# Side-chain changes in a minibinder against an acetyltransferase domain containing protein

The target was an acetyltransferase domain containing protein.

Target sequence: MIQYQHWEDSIRILVTDEQHHGSVQVFIPRHTEEKPLDGEGDALIYSLWVGERHRGRGVAKLLMEAAERELKSCGITTVAISWDGRDSPQWVLQWYERLGYEKKAFDYRCCTLLKHL

Starting minibinder sequence: DEEERGRRLRLIDSILVRFRFLYRRGRLSARETIEFMRSSFEEQGLSRFDLLYAIGYFITRYAR

Structure prediction before any mutation:
Amino acid sequence: MIQYQHWEDSIRILVTDEQHHGSVQVFIPRHTEEKPLDGEGDALIYSLWVGERHRGRGVAKLLMEAAERELKSCGITTVAISWDGRDSPQWVLQWYERLGYEKKAFDYRCCTLLKHL
Amino acid sequence: DEEERGRRLRLIDSILVRFRFLYRRGRLSARETIEFMRSSFEEQGLSRFDLLYAIGYFITRYAR
Repeated sequence: MIQYQHWEDSIRILVTDEQHHGSVQVFIPRHTEEKPLDGEGDALIYSLWVGERHRGRGVAKLLMEAAERELKSCGITTVAISWDGRDSPQWVLQWYERLGYEKKAFDYRCCTLLKHL
Repeated sequence: DEEERGRRLRLIDSILVRFRFLYRRGRLSARETIEFMRSSFEEQGLSRFDLLYAIGYFITRYAR
């Protein structure tokens, strides 16, 4: 399920698994010169989660693919993700890389990754 | 309970992402910041306790 929320400055997209086992969010600034992270991508994917009983079944990958399809349909060609090592394990960072995201910057246990859609 | 808490946290996260975007562009005064946070939380039906949590979370995660 795909839900849009429109603000004066930006667009929010909520992608929810059909059975509500997980979700992911997308932030798109309305002006193409303004990035959600300073100098990084034209949109931000954030708040990816999957219910504990449904992890390891490809739900997260499906959510990411759906978010990326919506971004493509909106004309967005570059998207960022922030990884925070204080609350996310290293295997998640590696998983983003396997999805085609490239490490862009590392600062104080956080990593910004970027993907060209 | 746990699913409702998760829903509230995801709403808070969306507000904080938007706030960080506006804040870093210098588009919010201190007074405007308070009003933005208060009105955004009211719009989504979030309590003042949710707001206190968000303030602490923002300081630790986004204020760098």

All structures and binding outcomes came from a computational assessment of predicted interfaces, and none was measured.

## 1. R24K/R25K

Variant R24K/R25K had higher predicted target affinity than the starting binder and became the working design. In binder helix 1, R24 had only grazed target D38, and K24 made no lasting contact. K25 kept the hydrogen bond from R25 to the backbone of target K35 but packed against target E34 instead of K35, while binder F21 gained contact with target P36. The shorter lysine may have fitted this target loop better, although neither change was tested alone.

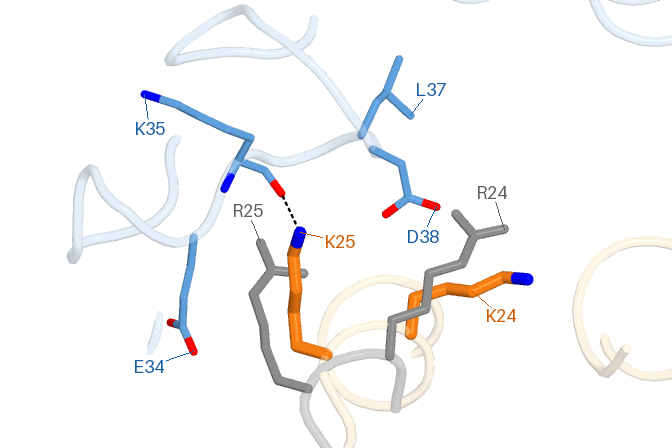
R24K/R25K, with old side chains in gray, new ones in orange, and target E34, K35, L37 and D38 in blue. In every panel, a dashed line is a polar contact in that particular model; the text goes by what most predictions agree on, which may be fewer bonds.

## 2. V17L/R18F

The V17L/R18F variant was predicted to bind far worse than the working design. In helix 1, V17 had rested on target F27 and Y46, while R18 had lain against target W7 and F27 and formed a salt bridge with D9. The variant could not be placed reliably on the target. Phenylalanine cannot pair with a carboxylate, which may explain the loss, though leucine could also have fitted poorly.

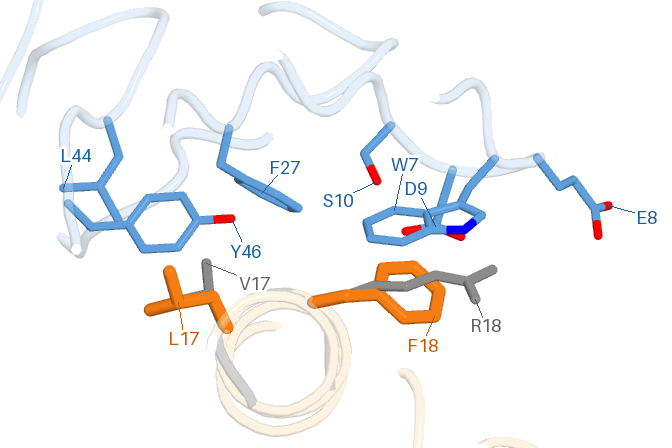
V17L/R18F laid onto the earlier pose, near target W7, D9, F27 and Y46.

## 3. R20V/R27Y

Swapped into the working design, R20V/R27Y severely impaired modelled binding and left no dependable binding position. Binder R20 had only brushed target P36 and L37, whereas R27, in the loop after helix 1, had formed a salt bridge with target E34. Removing that charge pair was a plausible cause, but the two changes were not separated.

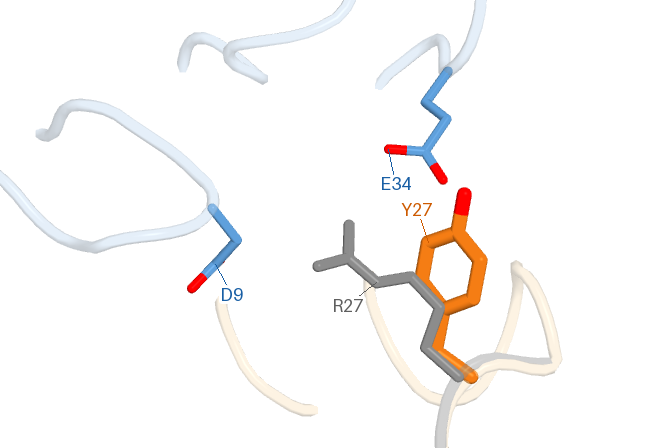
R27Y superimposed on the earlier pose, with target D9 and E34.

## 4. L22A/K25Q

The L22A/K25Q variant was expected to lose much of its affinity for the target. Binder L22 had packed against target D9, and K25 had engaged target E34 and the K35 backbone. No convincing complex emerged. Alanine offers less packing surface and glutamine lacks a positive charge, so the end of helix 1 may have lost its hold on two target loops.

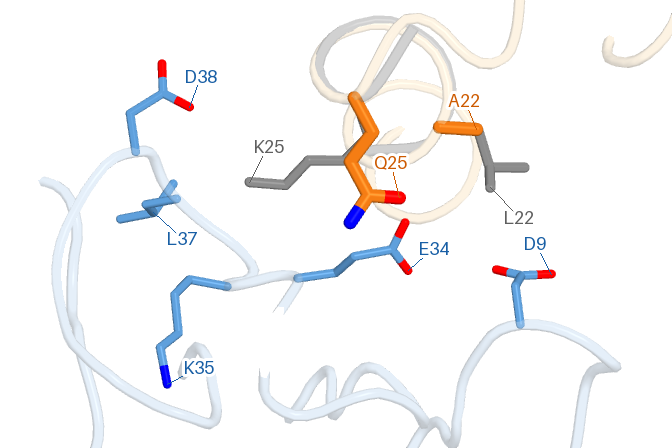
L22A/K25Q laid onto the earlier pose, near target D9, E34 and K35.

## 5. R18Y/L22K/K25H

Built from the working design, R18Y/L22K/K25H was the weaker predicted binder. Y18 kept contact with target W7 but lost F27 and the D9 salt bridge. K22 paired with target E8 and D9, and H25 preserved the contacts of K25. Elsewhere, new contacts included a hydrogen bond from binder R20 to the target P36 backbone, while binder R61 lost its bridge to target D87. The gains apparently did not make up for the lost arginine interactions.

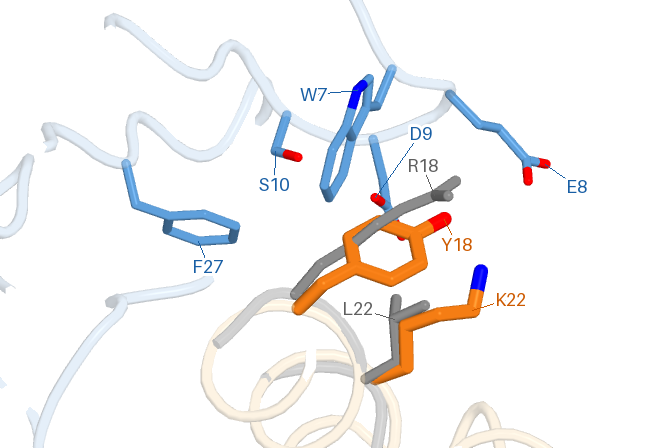
R18Y/L22K beside target W7, E8, D9 and F27.

## 6. L22D/K25I

For L22D/K25I, the prediction was much poorer binding, with no well-defined complex. Aspartate put a negative charge where binder L22 had touched target D9, inviting repulsion. Isoleucine removed the amine that let binder K25 donate a hydrogen bond to the target K35 backbone. Either effect could have contributed.

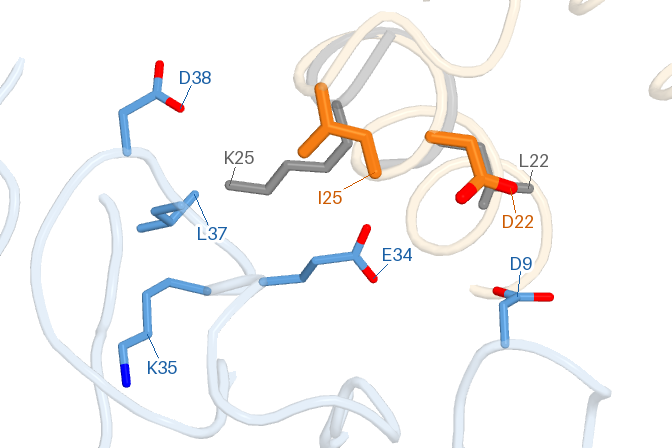
L22D/K25I overlaid on the earlier pose, with target D9, E34 and K35.

## 7. S14N/V17R/R61D

Variant S14N/V17R/R61D had far lower computed affinity than the working design, and its placement was uncertain. Binder S14 had touched target R12, V17 had covered target F27 and Y46, and R61 in helix 3 had bridged target D84 and D87 despite lying near R86. Burying a charge at position 17 and facing acids with an acid at position 61 were both plausible penalties.

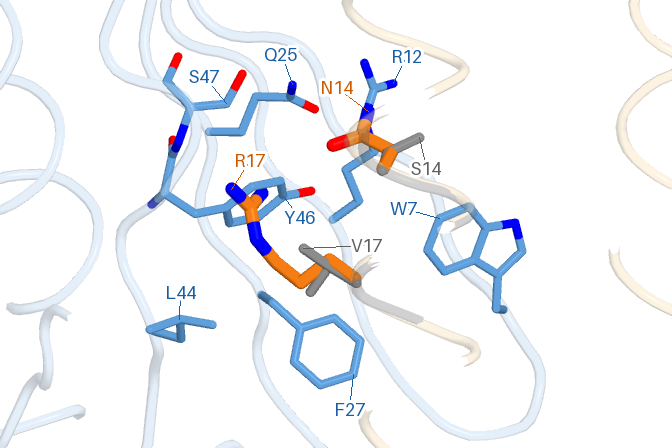
S14N/V17R laid onto the earlier pose, near target R12, F27 and Y46.

## 8. R10Y/L22M/R27E

The R10Y/L22M/R27E variant was predicted to bind far worse, with no reliable arrangement on the target. Binder R10 had made a backbone hydrogen bond with target Q25, and L22 had touched target D9. R27E turned the partner of target E34 into a like charge, the most evident chemical conflict, although its share of the loss was unknown.

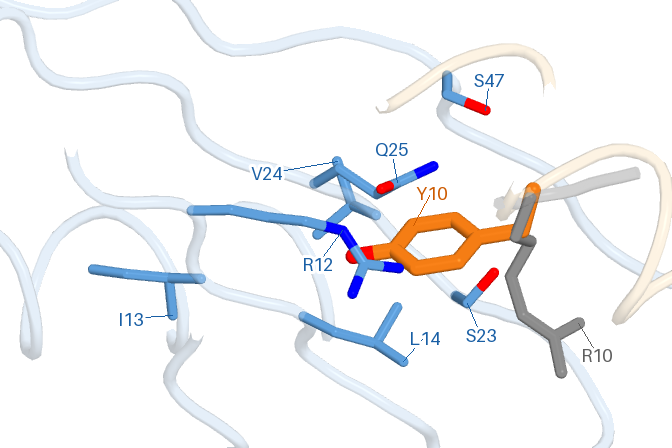
R10Y superimposed on the earlier pose, near target L14, S23 and Q25.

## 9. L9R/L11A/V17M

Introducing L9R/L11A/V17M boosted predicted binding, and all three helix 1 changes were carried forward. Binder positions 9 and 11 had no persistent target contact before or after. M17 retained the packing of valine against target F27 and Y46 and also reached L44, as suits a longer, flexible nonpolar chain. Binder E2 gained contact with target W49, and binder R10 with target L14 and S23. The benefit could not be assigned to any single change.

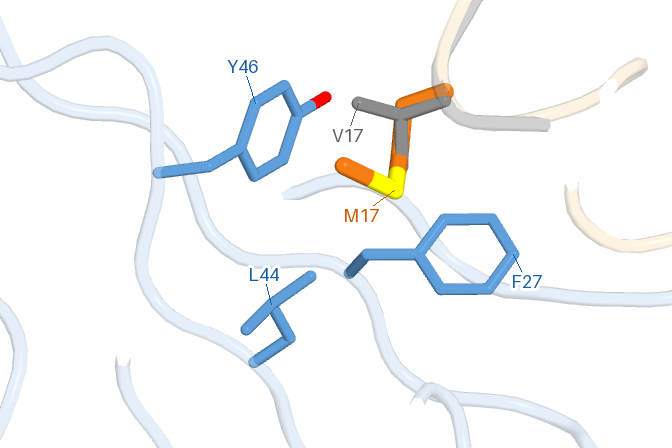
V17M against target F27, L44 and Y46.

## 10. M17L/K25E

The M17L/K25E variant was expected to lose affinity sharply and had no credible bound position. Glutamate replaced a lysine that had lain against target E34 and bonded to the K35 backbone, probably turning attraction into repulsion. Branched leucine might also have fitted target F27, L44 and Y46 poorly, but, as in step 2, it came with the loss of a positive contact residue.

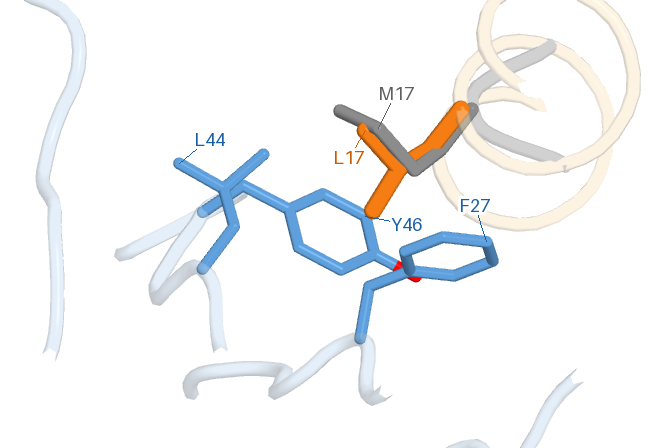
M17L laid onto the earlier pose, with target F27, L44 and Y46.

## 11. E2S/R18M/R61E

Derived from the working design, E2S/R18M/R61E was by far the weaker binder in the predictions and could not be positioned with confidence. Binder E2 had touched target W49 and G51. Methionine could in principle pack on target W7 and F27 as R18 had, but could not pair with D9. R61E also reversed the charge facing target D84, so lost salt bridges were a likely explanation.

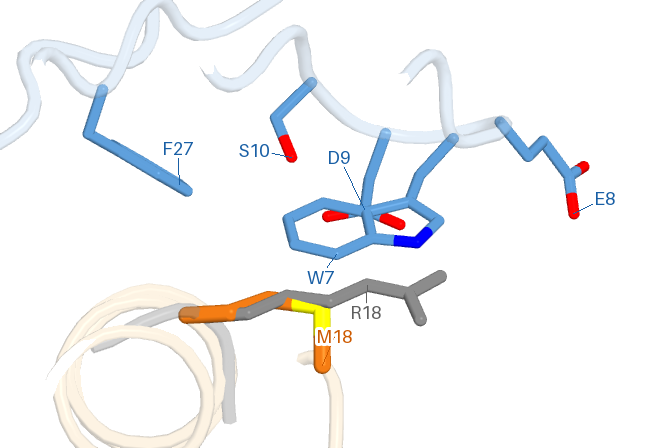
R18M overlaid on the earlier pose, near target W7, D9 and F27.

## 12. M17V/R64Q

For M17V/R64Q, modelled binding was about the same, and the working design was retained. V17 kept target F27 and Y46 but no longer reached L44, and neither residue at the binder's C-terminus held a stable contact. Binder F21 gained target K35, while binder R10 lost target S23. The L44 contact therefore appeared dispensable, unless R64Q offset its loss.

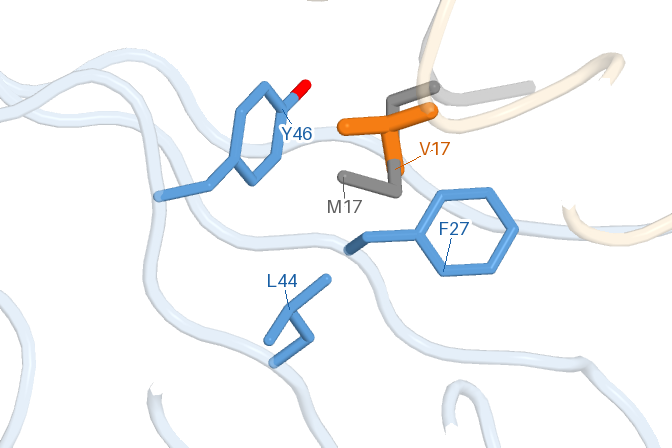
M17V beside target F27, L44 and Y46.

## 13. M17V/R31D/S40A

Variant M17V/R31D/S40A had predicted affinity similar to that of the working design and was not adopted. Valine again gave up target L44, with the same shifts at binder F21 and R10 as in step 12. Positions 31 and 40 in helix 2 did not engage the target in either form, which may explain why even a charge reversal was tolerated.

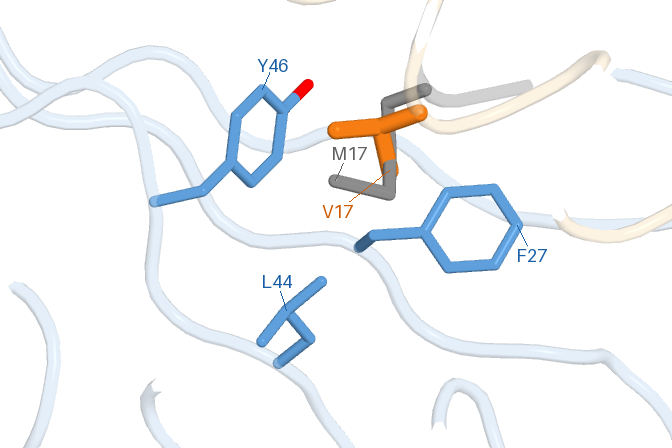
M17V with target F27, L44 and Y46.

## 14. G56N/Y57K/R64Q

The G56N/Y57K/R64Q variant was predicted to bind better and became the working design. In helix 3, Y57 had skimmed target D84 and D87, and K57 only grazed D87. Binder positions 56 and 64 remained without lasting contacts, and binder S14 lost a hydrogen bond to target R12. The contacts did not explain the gain, though lysine may have added attraction to the acidic patch.

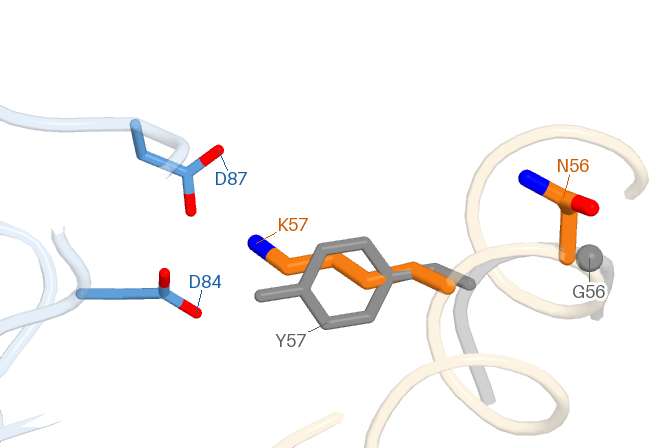
G56N/Y57K near target D84 and D87.

## 15. R5E/M17V/A54I

Placed in the working design, R5E/M17V/A54I impaired computed binding. V17 lost target L44, while binder positions 5 and 54 had no stable contacts before or after. Binder R18 lost packing against target D9, although binder E2 gained target G51 and binder S14 regained its bond to target R12. Because valine had been tolerated earlier, R5E or A54I may have acted indirectly, through charge or helix packing.

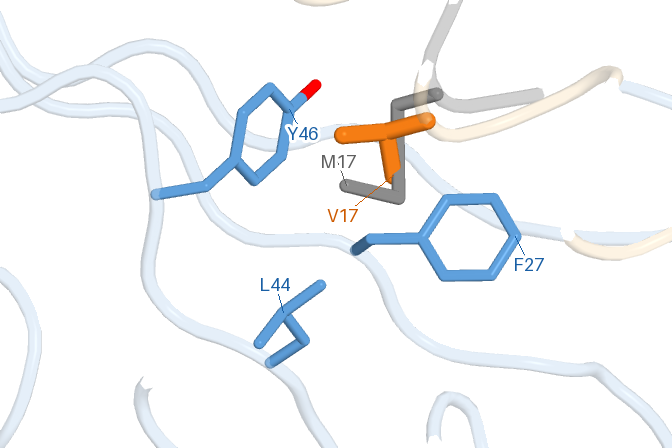
M17V facing target F27, L44 and Y46.

## 16. M17V/D50E/Y53F

The M17V/D50E/Y53F variant was expected to roughly keep the affinity of the working design, which stayed in place. The two conservative helix 3 changes made no steady contact, and V17 covered only target F27 and Y46. Binder S14 and R18 shifted contacts as in step 15, suggesting that those shifts alone had not caused that decline.

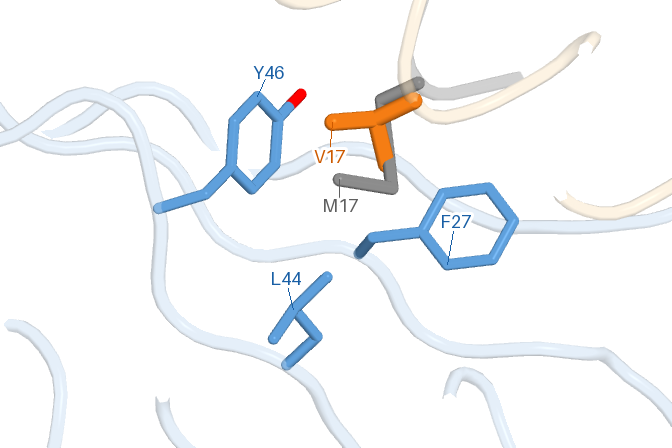
M17V next to target F27, L44 and Y46.

## 17. R10F/R18E/R27Q

Made from the working design, R10F/R18E/R27Q was a much weaker predicted binder, without a trustworthy bound structure. Binder R10 had contacted target L14 and Q25, while binder R18 and R27 had formed salt bridges with target D9 and E34. Removing both bridges and placing an acid near D9 probably undermined charge complementarity.

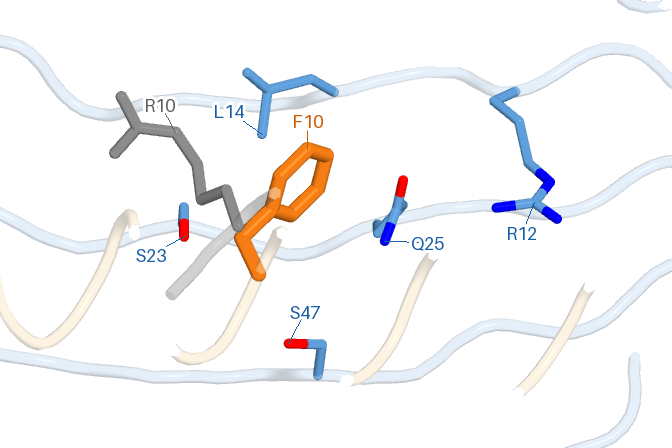
R10F among target R12, L14, S23, Q25 and S47.

## 18. M17V/R48D

For M17V/R48D, the prediction was essentially unchanged binding, and neither change was kept. V17 lost target L44, and binder R18 again lost packing against target D9. Position 48 in helix 3 had no consistent target partner as either arginine or aspartate, so its charge appeared to matter little.

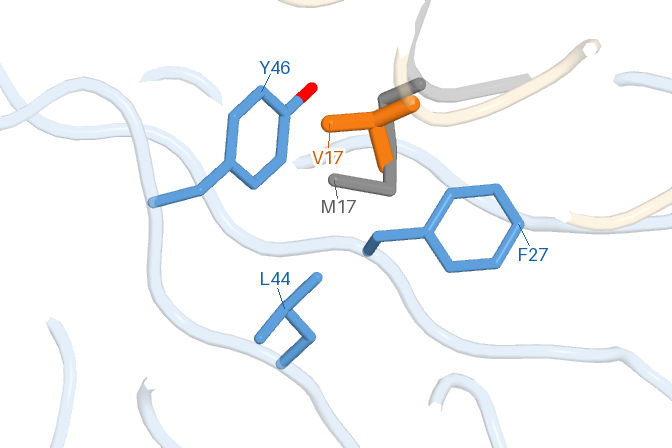
M17V alongside target F27, L44 and Y46.

## 19. E2R/M17Q/F21R

Variant E2R/M17Q/F21R had far lower predicted affinity and no reliable placement. E2R reversed the charge that had paired with target R53. M17Q put a polar amide at the site facing target F27, L44 and Y46, and F21R removed a ring that had packed against target F27, P29, E34 and P36. Disruption of this nonpolar centre was a likely cause, though the reversal may have added to it.

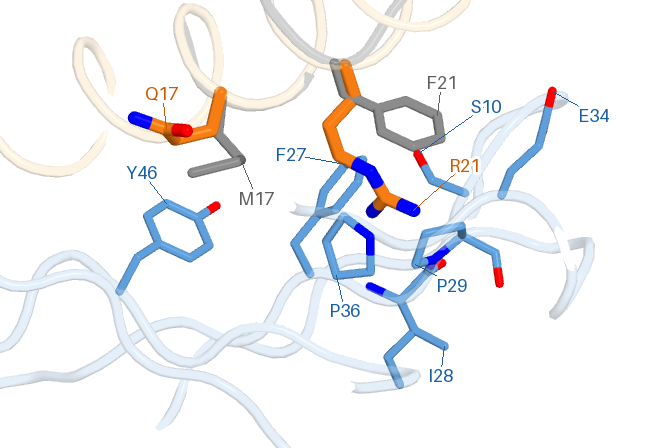
M17Q/F21R laid onto the earlier pose, near target F27, P29, P36 and Y46.

## The final design and the target's preferences

The best design came from step 14 and carried L9R/L11A/V17M/R24K/R25K/G56N/Y57K/R64Q. It was predicted to bind far better than the start, with a confidently modelled interface in which binder R9 also packed against target W49.

Final sequence: DEEERGRRRRAIDSILMRFRFLYKKGRLSARETIEFMRSSFEEQGLSRFDLLYAINKFITRYAQ

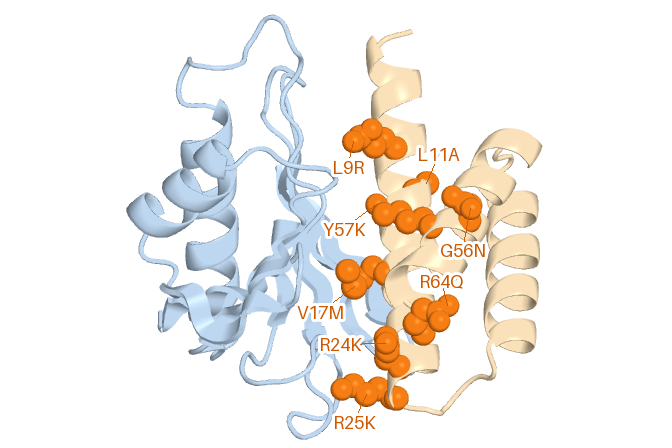
The final complex, with the target in pale blue, the binder in pale orange and side chains that differ from the start as orange spheres.

The predictions favored an interface carried mainly by binder helix 1, with a nonpolar centre. Methionine or valine at position 17 covered target F27 and Y46, and aromatic F21 lay against target F27, P29 and P36. Nearby, binder R10, D13 and S14 met target Q25, S47 and R12, respectively, and binder L22 packed against target D9.

Around that centre, the favored designs matched the target's charges. Binder R18 paired with target D9, binder K25 and R27 met target E34, binder R61 bridged target D84 and D87, and binder E2 paired with target R53.

The predictions disfavored variants that removed or reversed these charges, placed an acid at binder position 22, or put polar residues at 17 or 21. Both variants with leucine at 17 also fared poorly. Positions outside the interface were usually, but not always, tolerant. Because every step combined changes, these preferences for individual residues remained inferences.